The target was Immunity protein 53 from Actinomycetes, or possibly one domain of it.

Target sequence: MNAESITELLRAVGIPNGIVSIGVEADNTWCLLRDSDGDGWEVFWREQGNRYDWARFTSETVACHYLFGRLTWSQVVRGVVGVLEQGERGVVDEAVRRQG

Starting minibinder: MKIDLPALLKYMVKDLKEEIEEEEENEEKKEILLKEAIMALSPFIEAIMAYMRKNGREEEAYIIIAEAIKELL

Computed backbone of the complex, before any changes:
């Protein structure tokens, strides 16, 4: 998972693109930015110019997992994204199945 | 739309472990990446716990999470 592929995975699990901002900051989004030094990646929620739940990682892959976890948490809690019942097949299950 | 959270957690752990193992000759960097990976998984793990607790499956969630962390370590 990287900055290019995370958009496809978010879409596959039903997380809207409008609440994610990659490479740029925007209000009312979860942002993923590369450090000014170029050695790290920052993730945070931005609202009214303030940064919330800020974290920094030395790996793009790791930062993407943090971003994905934050977005998945909010969407599951809000009931926007459902969880599989026994015997059902999910969208992510289809994507992972190619290795199974 | 519905998500298989345990399957997704397994995918995420596999992806993170591959990232860590690409640092074959730098043990210090592997330790940093492992600590970062555990921290990065925390929000998703909390999502699993919240869902499973709400559905009376908390004991199952502990097992799933313990297996995932063990695989990462």
């Amino acid at each position: 998972m990287n900055a290019e592929s995370i958009t496809e995975l978010l879409r596959a699990v039903g997380i809207p693109n409008g609440i994610v901002s990659i490479g740029v900051e925007a209000d009312n989004t979860w942002c993923l930015l590369r450090d000014s030094d170029g050695d790290g990646w920052e993730v945070f929620w931005r609202e009214q110019g303030n940064r919330y739940d800020w974290a920094r990682f030395t790996s793009e892959t790791v930062a993407c997992h943090y971003l994905f976890g934050r977005l998945t948490w909010s969407q599951v809690v809000r009931g926007v994204v459902g969880v599989l019942e026994q015997g059902e097949r999910g969208v992510v299950d289809e994507a992972v199945r190619r290795q199974g | 739309m519905k998500i298989d959270l345990p399957a997704l957690l397994k995918y995420m752990v596999k992806d993170l472990k591959e990232e860590i193992e690409e640092e074959e000759e730098n043990e210090e960097k592997k330790e940093i990446l492992l600590k970062e990976a555990i921290m990065a998984l925390s929000p998703f793990i909390e999502a699993i716990m919240a869902y499973m607790r709400k559905n009376g499956r908390e004991e199952e969630a502990y097992i799933i999470i313990a297996e995932a962390i063990k695989e990462l370590l």

Nothing was measured in the lab, so every structure and every effect described here is a computational prediction.

The first design carried the binder mutation M1N, which was predicted to boost binding. Met1, in the binder's opening loop, had rested against the target's Val13 and Gly14 and formed a backbone hydrogen bond with its Gly82. The smaller, polar Asn1 kept that bond but gave up the packing in this model, so the contacts did not explain the gain. This design became the reference, the best so far and the base for further mutations.

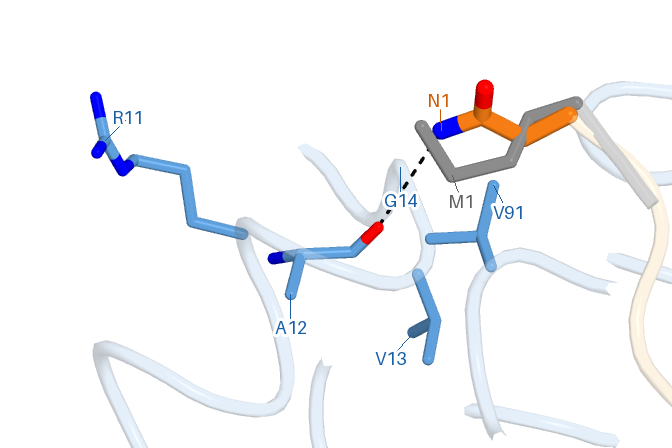
M1N near the target's Ala12, Val13 and Gly14, with the old side chain in gray, the new one in orange and target residues in blue. These views use one predicted model apiece and draw its polar contacts as dashes; the text follows the consensus of the predictions, so the two can differ.

Combining L8Y, L16Q, A40P and P43A gave a design expected to be a weaker binder. In the binder's first helix, Tyr8 added the target's Leu9 and His65 to the Phe68 contact made by leucine, while Gln16 lost the target's Val62. In the second helix, Pro40 traded the target's Phe57 for Val62 and His65, and Ala43 no longer reached its Arg70. Lost nonpolar packing or a helix strained by the new proline may have been responsible. The reference was kept.

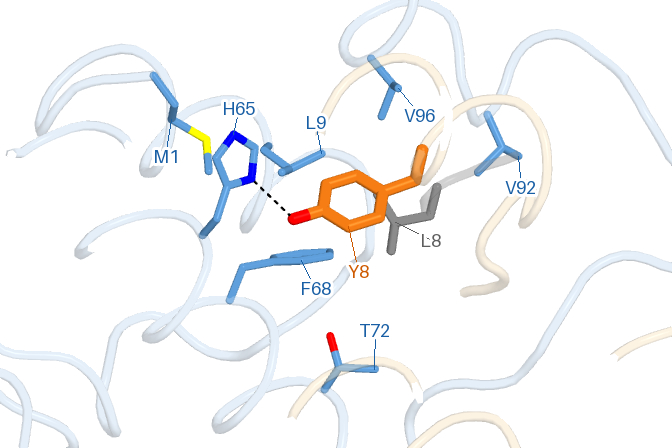
L8Y among the target's Leu9, His65 and Phe68.

With L8M, M39F, A47L and N55Q, the design was predicted to bind better. The binder's Met39 had only grazed the target's Phe57, whereas Phe39 lay against Ala55, Phe57 and Tyr66. Leu47 extended alanine's contact with the target's Trp73 to Thr72 and Val76. Met8 stayed on the target's Phe68, and Gln55 just brushed its Glu85. Fuller coverage of hydrophobic surface plausibly outweighed the loss of a salt bridge between the binder's Arg57 and that glutamate, though no single mutation could be credited. All four were carried into the new reference.

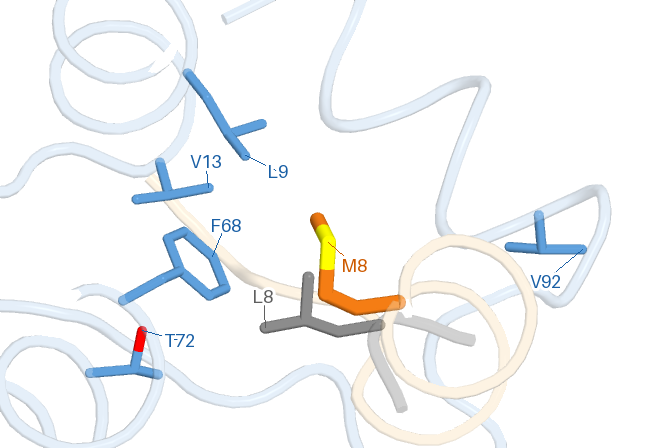
L8M beside the target's Leu9, Val13 and Phe68.

F39Y left predicted binding about the same. The binder's Tyr39 still met the target's Phe57, but not Ala55 or Tyr66, which phenylalanine had also touched. An aromatic ring against Phe57 may have been enough here, and Phe39 stayed.

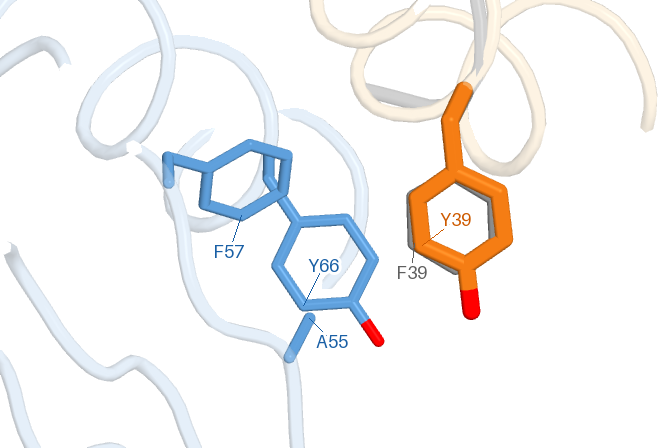
F39Y with the target's Ala55, Phe57 and Tyr66.

The design with P6V ranked level with the reference and was not adopted. Neither proline nor valine at this position, early in the binder's first helix, made a lasting contact with the target, which probably explained the indifference.

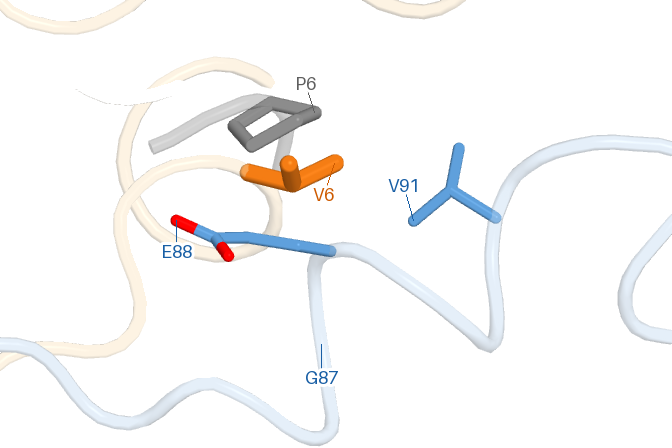
P6V, with the target's Gly87, Glu88 and Val91 nearby.

I3D was predicted to diminish binding sharply. In the binder's opening loop, Ile3 had nestled among the target's Val13, Phe68, Val81 and Val83, with backbone hydrogen bonds to Gly82 and Leu84. Asp3 held none of these, the binder shifted on the target, and its Asn1 and Lys2 also let go of the target's Gly82. A charged group is costly to bury among nonpolar side chains, so aspartate likely dislodged an anchor that held the whole loop. Ile3 was retained.

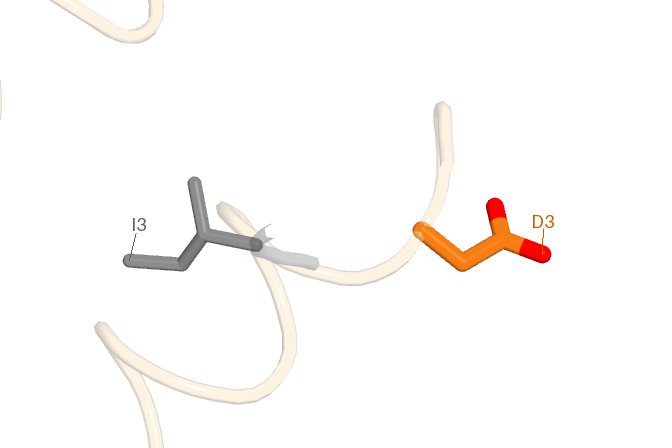
I3D with the old binder laid onto the new pose, where no target residue is close enough to be drawn.

A40I produced a design expected to be a much weaker binder. Ala40, in the binder's second helix, had sat against the target's Phe57 and Tyr66. Isoleucine reached Val62 and His65 as well, but the binder's neighboring Phe39 lost the target's Ala55 and Tyr66, and its Met12 lost a hydrogen bond to the target's His65. The branched side chain probably crowded a spot where the two proteins fitted closely, so alanine stayed.

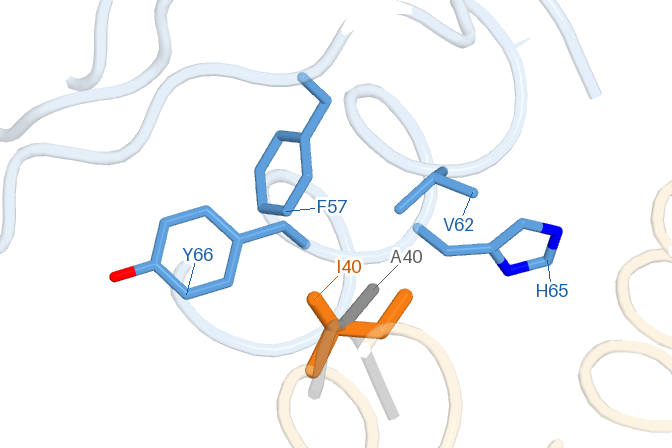
A40I among the target's Phe57, Val62, His65 and Tyr66.

Reverting binder position 55 with Q55N made no appreciable difference to predicted binding. Glutamine had only skimmed the target's Glu85, and asparagine had no steady partner. This suggested that N55Q had contributed little to the earlier gain, although Gln55 remained in the reference.

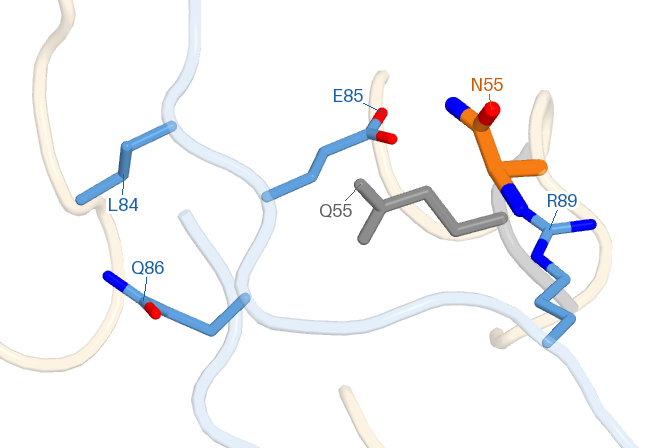
Q55N near the target's Leu84, Glu85 and Gln86.

A design bearing M8E, D15W, L16E and E46Q ranked far lower. In the reference, the binder's Met8 had touched the target's Phe68, Leu16 its Val62 and His65, and Glu46 its Trp73, while Asp15 had hydrogen bonded to its His65 and Met1 backbone. The variant could not be placed on the target with confidence, so its contacts were unknown. Charging two nonpolar interface positions was one plausible cause, and the bulk of tryptophan another. None of the mutations was kept.

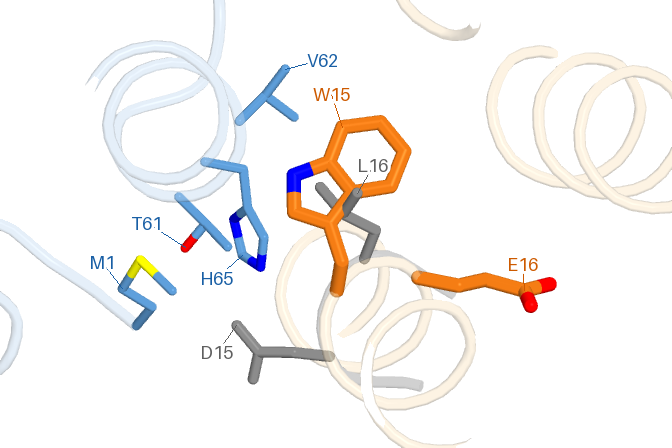
D15W and L16E near the target's Met1, Thr61, Val62 and His65, with the variant laid onto the reference's pose.

L16V was predicted to bind about as well as the reference. The shorter valine in the binder's first helix kept leucine's contact with the target's His65 but fell short of Val62. That extra reach appeared dispensable, though with nothing gained, Leu16 stayed.

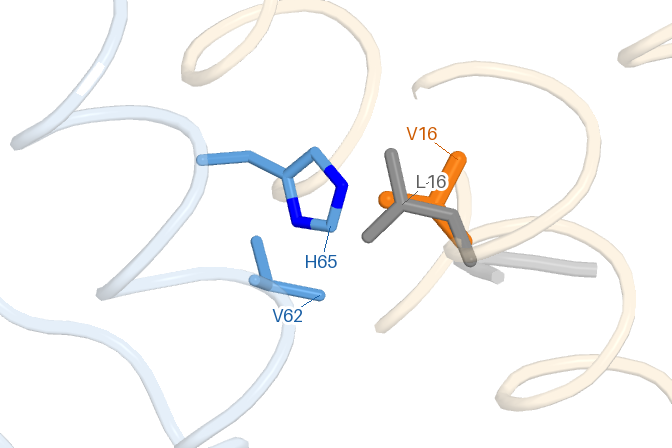
L16V next to the target's Val62 and His65.

Together, D15V, E19N, P43L and R57D were predicted to diminish binding. The binder's Val15 touched the target's Met1 and His65 but could not make aspartate's hydrogen bonds to them. Asn19 bonded to the target's Ser59 but no longer to Thr61. Leu43 left the target's Tyr66 and Gly69, where proline had fitted, and lay on Arg70 and Trp73, while binder position 57 remained marginal. The missing bonds at 15 or the poorer fit at 43 may have mattered, and the reference stood.

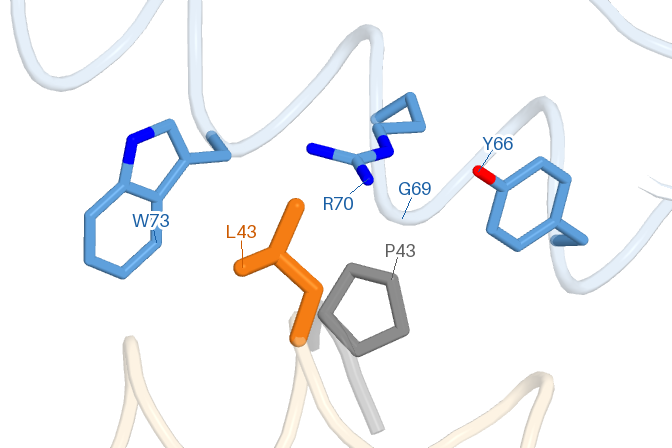
P43L with the target's Tyr66, Gly69, Arg70 and Trp73.

The E19M design ranked about the same as the reference and was set aside. Glu19, in the binder's first helix, had hydrogen bonded to the target's Ser59 and Thr61, whereas methionine only leaned on Thr61. Those bonds seemed to be worth little, perhaps because water could satisfy the same groups.

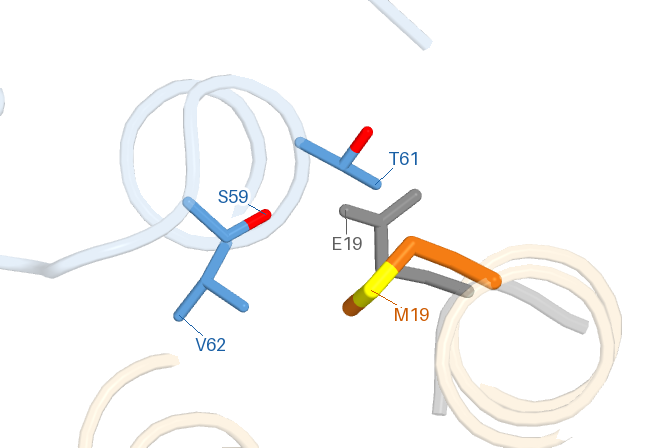
E19M beside the target's Ser59, Thr61 and Val62.

Predicted binding was essentially unchanged by D4N, Y11F, E21K and S42T. The binder's Asn4 rested on the target's Leu84 as aspartate had, and Phe11, like tyrosine, hardly reached the target. Binder positions 21 and 42 had no steady contact before or after. These mutations were probably too mild or too peripheral to matter, and they were not carried forward.

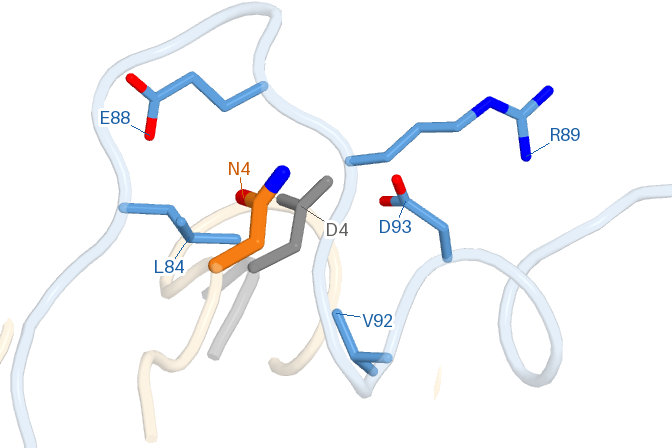
D4N near the target's Leu84, Glu88 and Asp93.

The combination of D4V, D15Y, A37F and Q55N was predicted to bind far worse. The binder's Val4 kept the contact with the target's Leu84. Tyr15 still bonded to the target's Met1 backbone and spread onto Thr61, but lost aspartate's hydrogen bond to His65. Phe37 pressed on the target's Val62, which alanine had scarcely touched, and Asn55 made no steady contact. Since Q55N alone had been neutral, added bulk at 15 or 37 and the lost bond were likelier causes. The reference was unchanged.

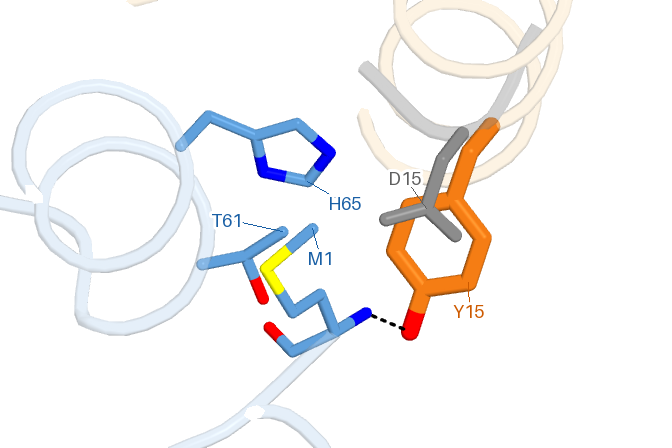
D15Y with the target's Met1, Thr61 and His65.

Introducing I3F, E36K, A37E and L47V gave a design that ranked far lower. The binder's Phe3 stayed among the target's Val13, Phe68 and Val81, but its backbone bonded to Val80 and Gly82 instead of Gly82 and Leu84, suggesting that the loop had slipped. Lys36 lost glutamate's hydrogen bonds to the target's Thr58 and its packing on Phe57. Glu37 came against the target's nonpolar Val62, while Val47 kept leucine's partners. Any of the first three could have been costly, and the design was dropped.

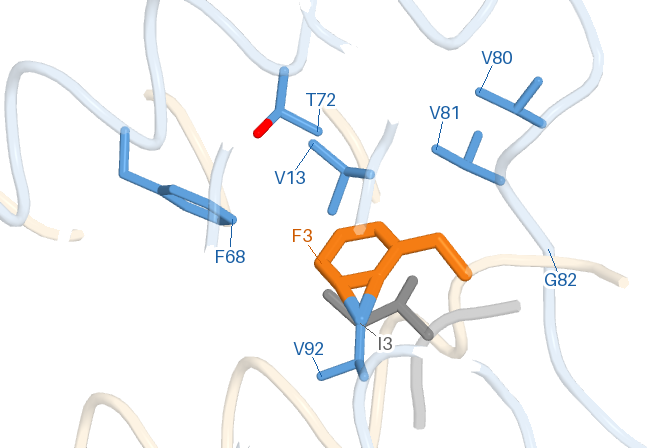
I3F among the target's Val13, Phe68, Val81 and Gly82.

E19V had no clear effect on predicted binding. Like methionine, valine at this binder position touched the target's Thr61 without hydrogen bonding to it or to Ser59, further evidence that those bonds were optional. Glu19 remained.

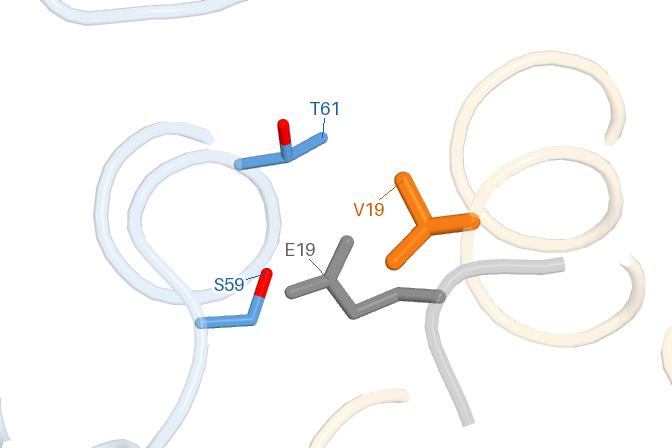
E19V next to the target's Ser59 and Thr61.

With F44M, the design was expected to be a comparable binder. Phe44, in the binder's second helix, had covered the target's Phe68, Gly69 and Thr72, and methionine kept all but Gly69. A flexible nonpolar chain could apparently stand in for the ring, but it did not displace the reference.

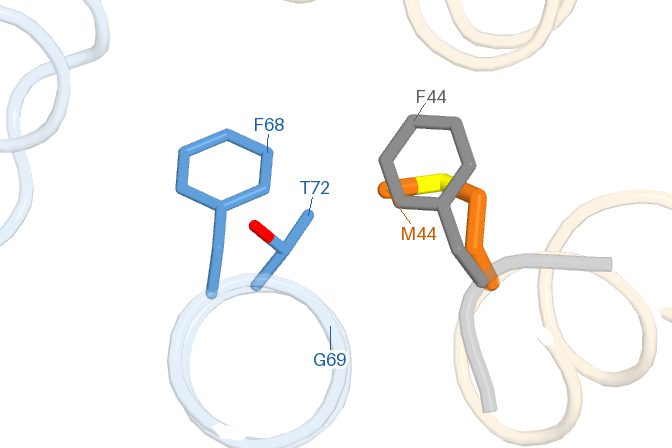
F44M against the target's Phe68, Gly69 and Thr72.

The best design overall carried M1N, L8M, M39F, A47L and N55Q. It ranked far higher than the starting binder, and its interface was predicted with confidence.

Final sequence: NKIDLPAMLKYMVKDLKEEIEEEEENEEKKEILLKEAIFALSPFIELIMAYMRKQGREEEAYIIIAEAIKELL

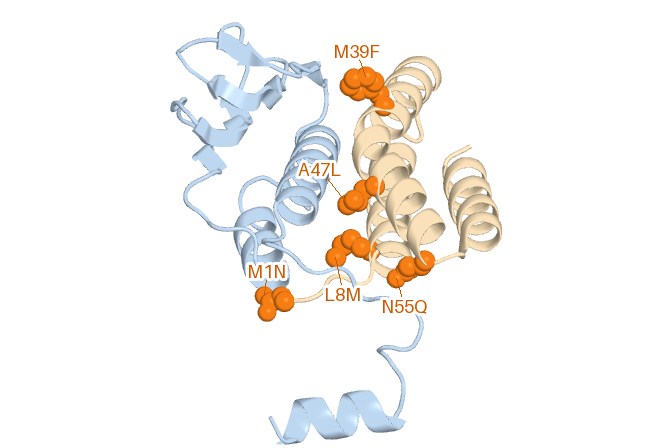
The whole final complex, with the target in pale blue, the binder in pale orange and side chains that differ from the start as orange spheres.

Overall, the predictions favored a binder whose opening loop paired with the backbone of the target's Gly82 and Leu84, with isoleucine at binder position 3 tucked among the target's Val13, Phe68, Val81 and Val83. They also favored nonpolar side chains along the target helix running from Val62 to Val76. The binder's Met8, Met12 and Phe44 gathered around the target's Phe68, an aromatic at binder position 39 met Phe57, and the binder's Leu47 covered Thr72, Trp73 and Val76. Binder position 40, facing the target's Phe57 and Tyr66, did best with a small alanine.

The binder's Asp15, bonded to the target's His65, Glu36, bonded to its Thr58, and Pro43, against its Tyr66 and Gly69, also looked worth keeping, although they were only ever replaced alongside other mutations. There was more freedom at binder positions 6, 19 and 55, and positions 16 and 44 each accepted another nonpolar residue. What the predictions most clearly disfavored was a negative charge in the hydrophobic site around position 3 and added bulk at position 40, even when that bulk touched more of the target.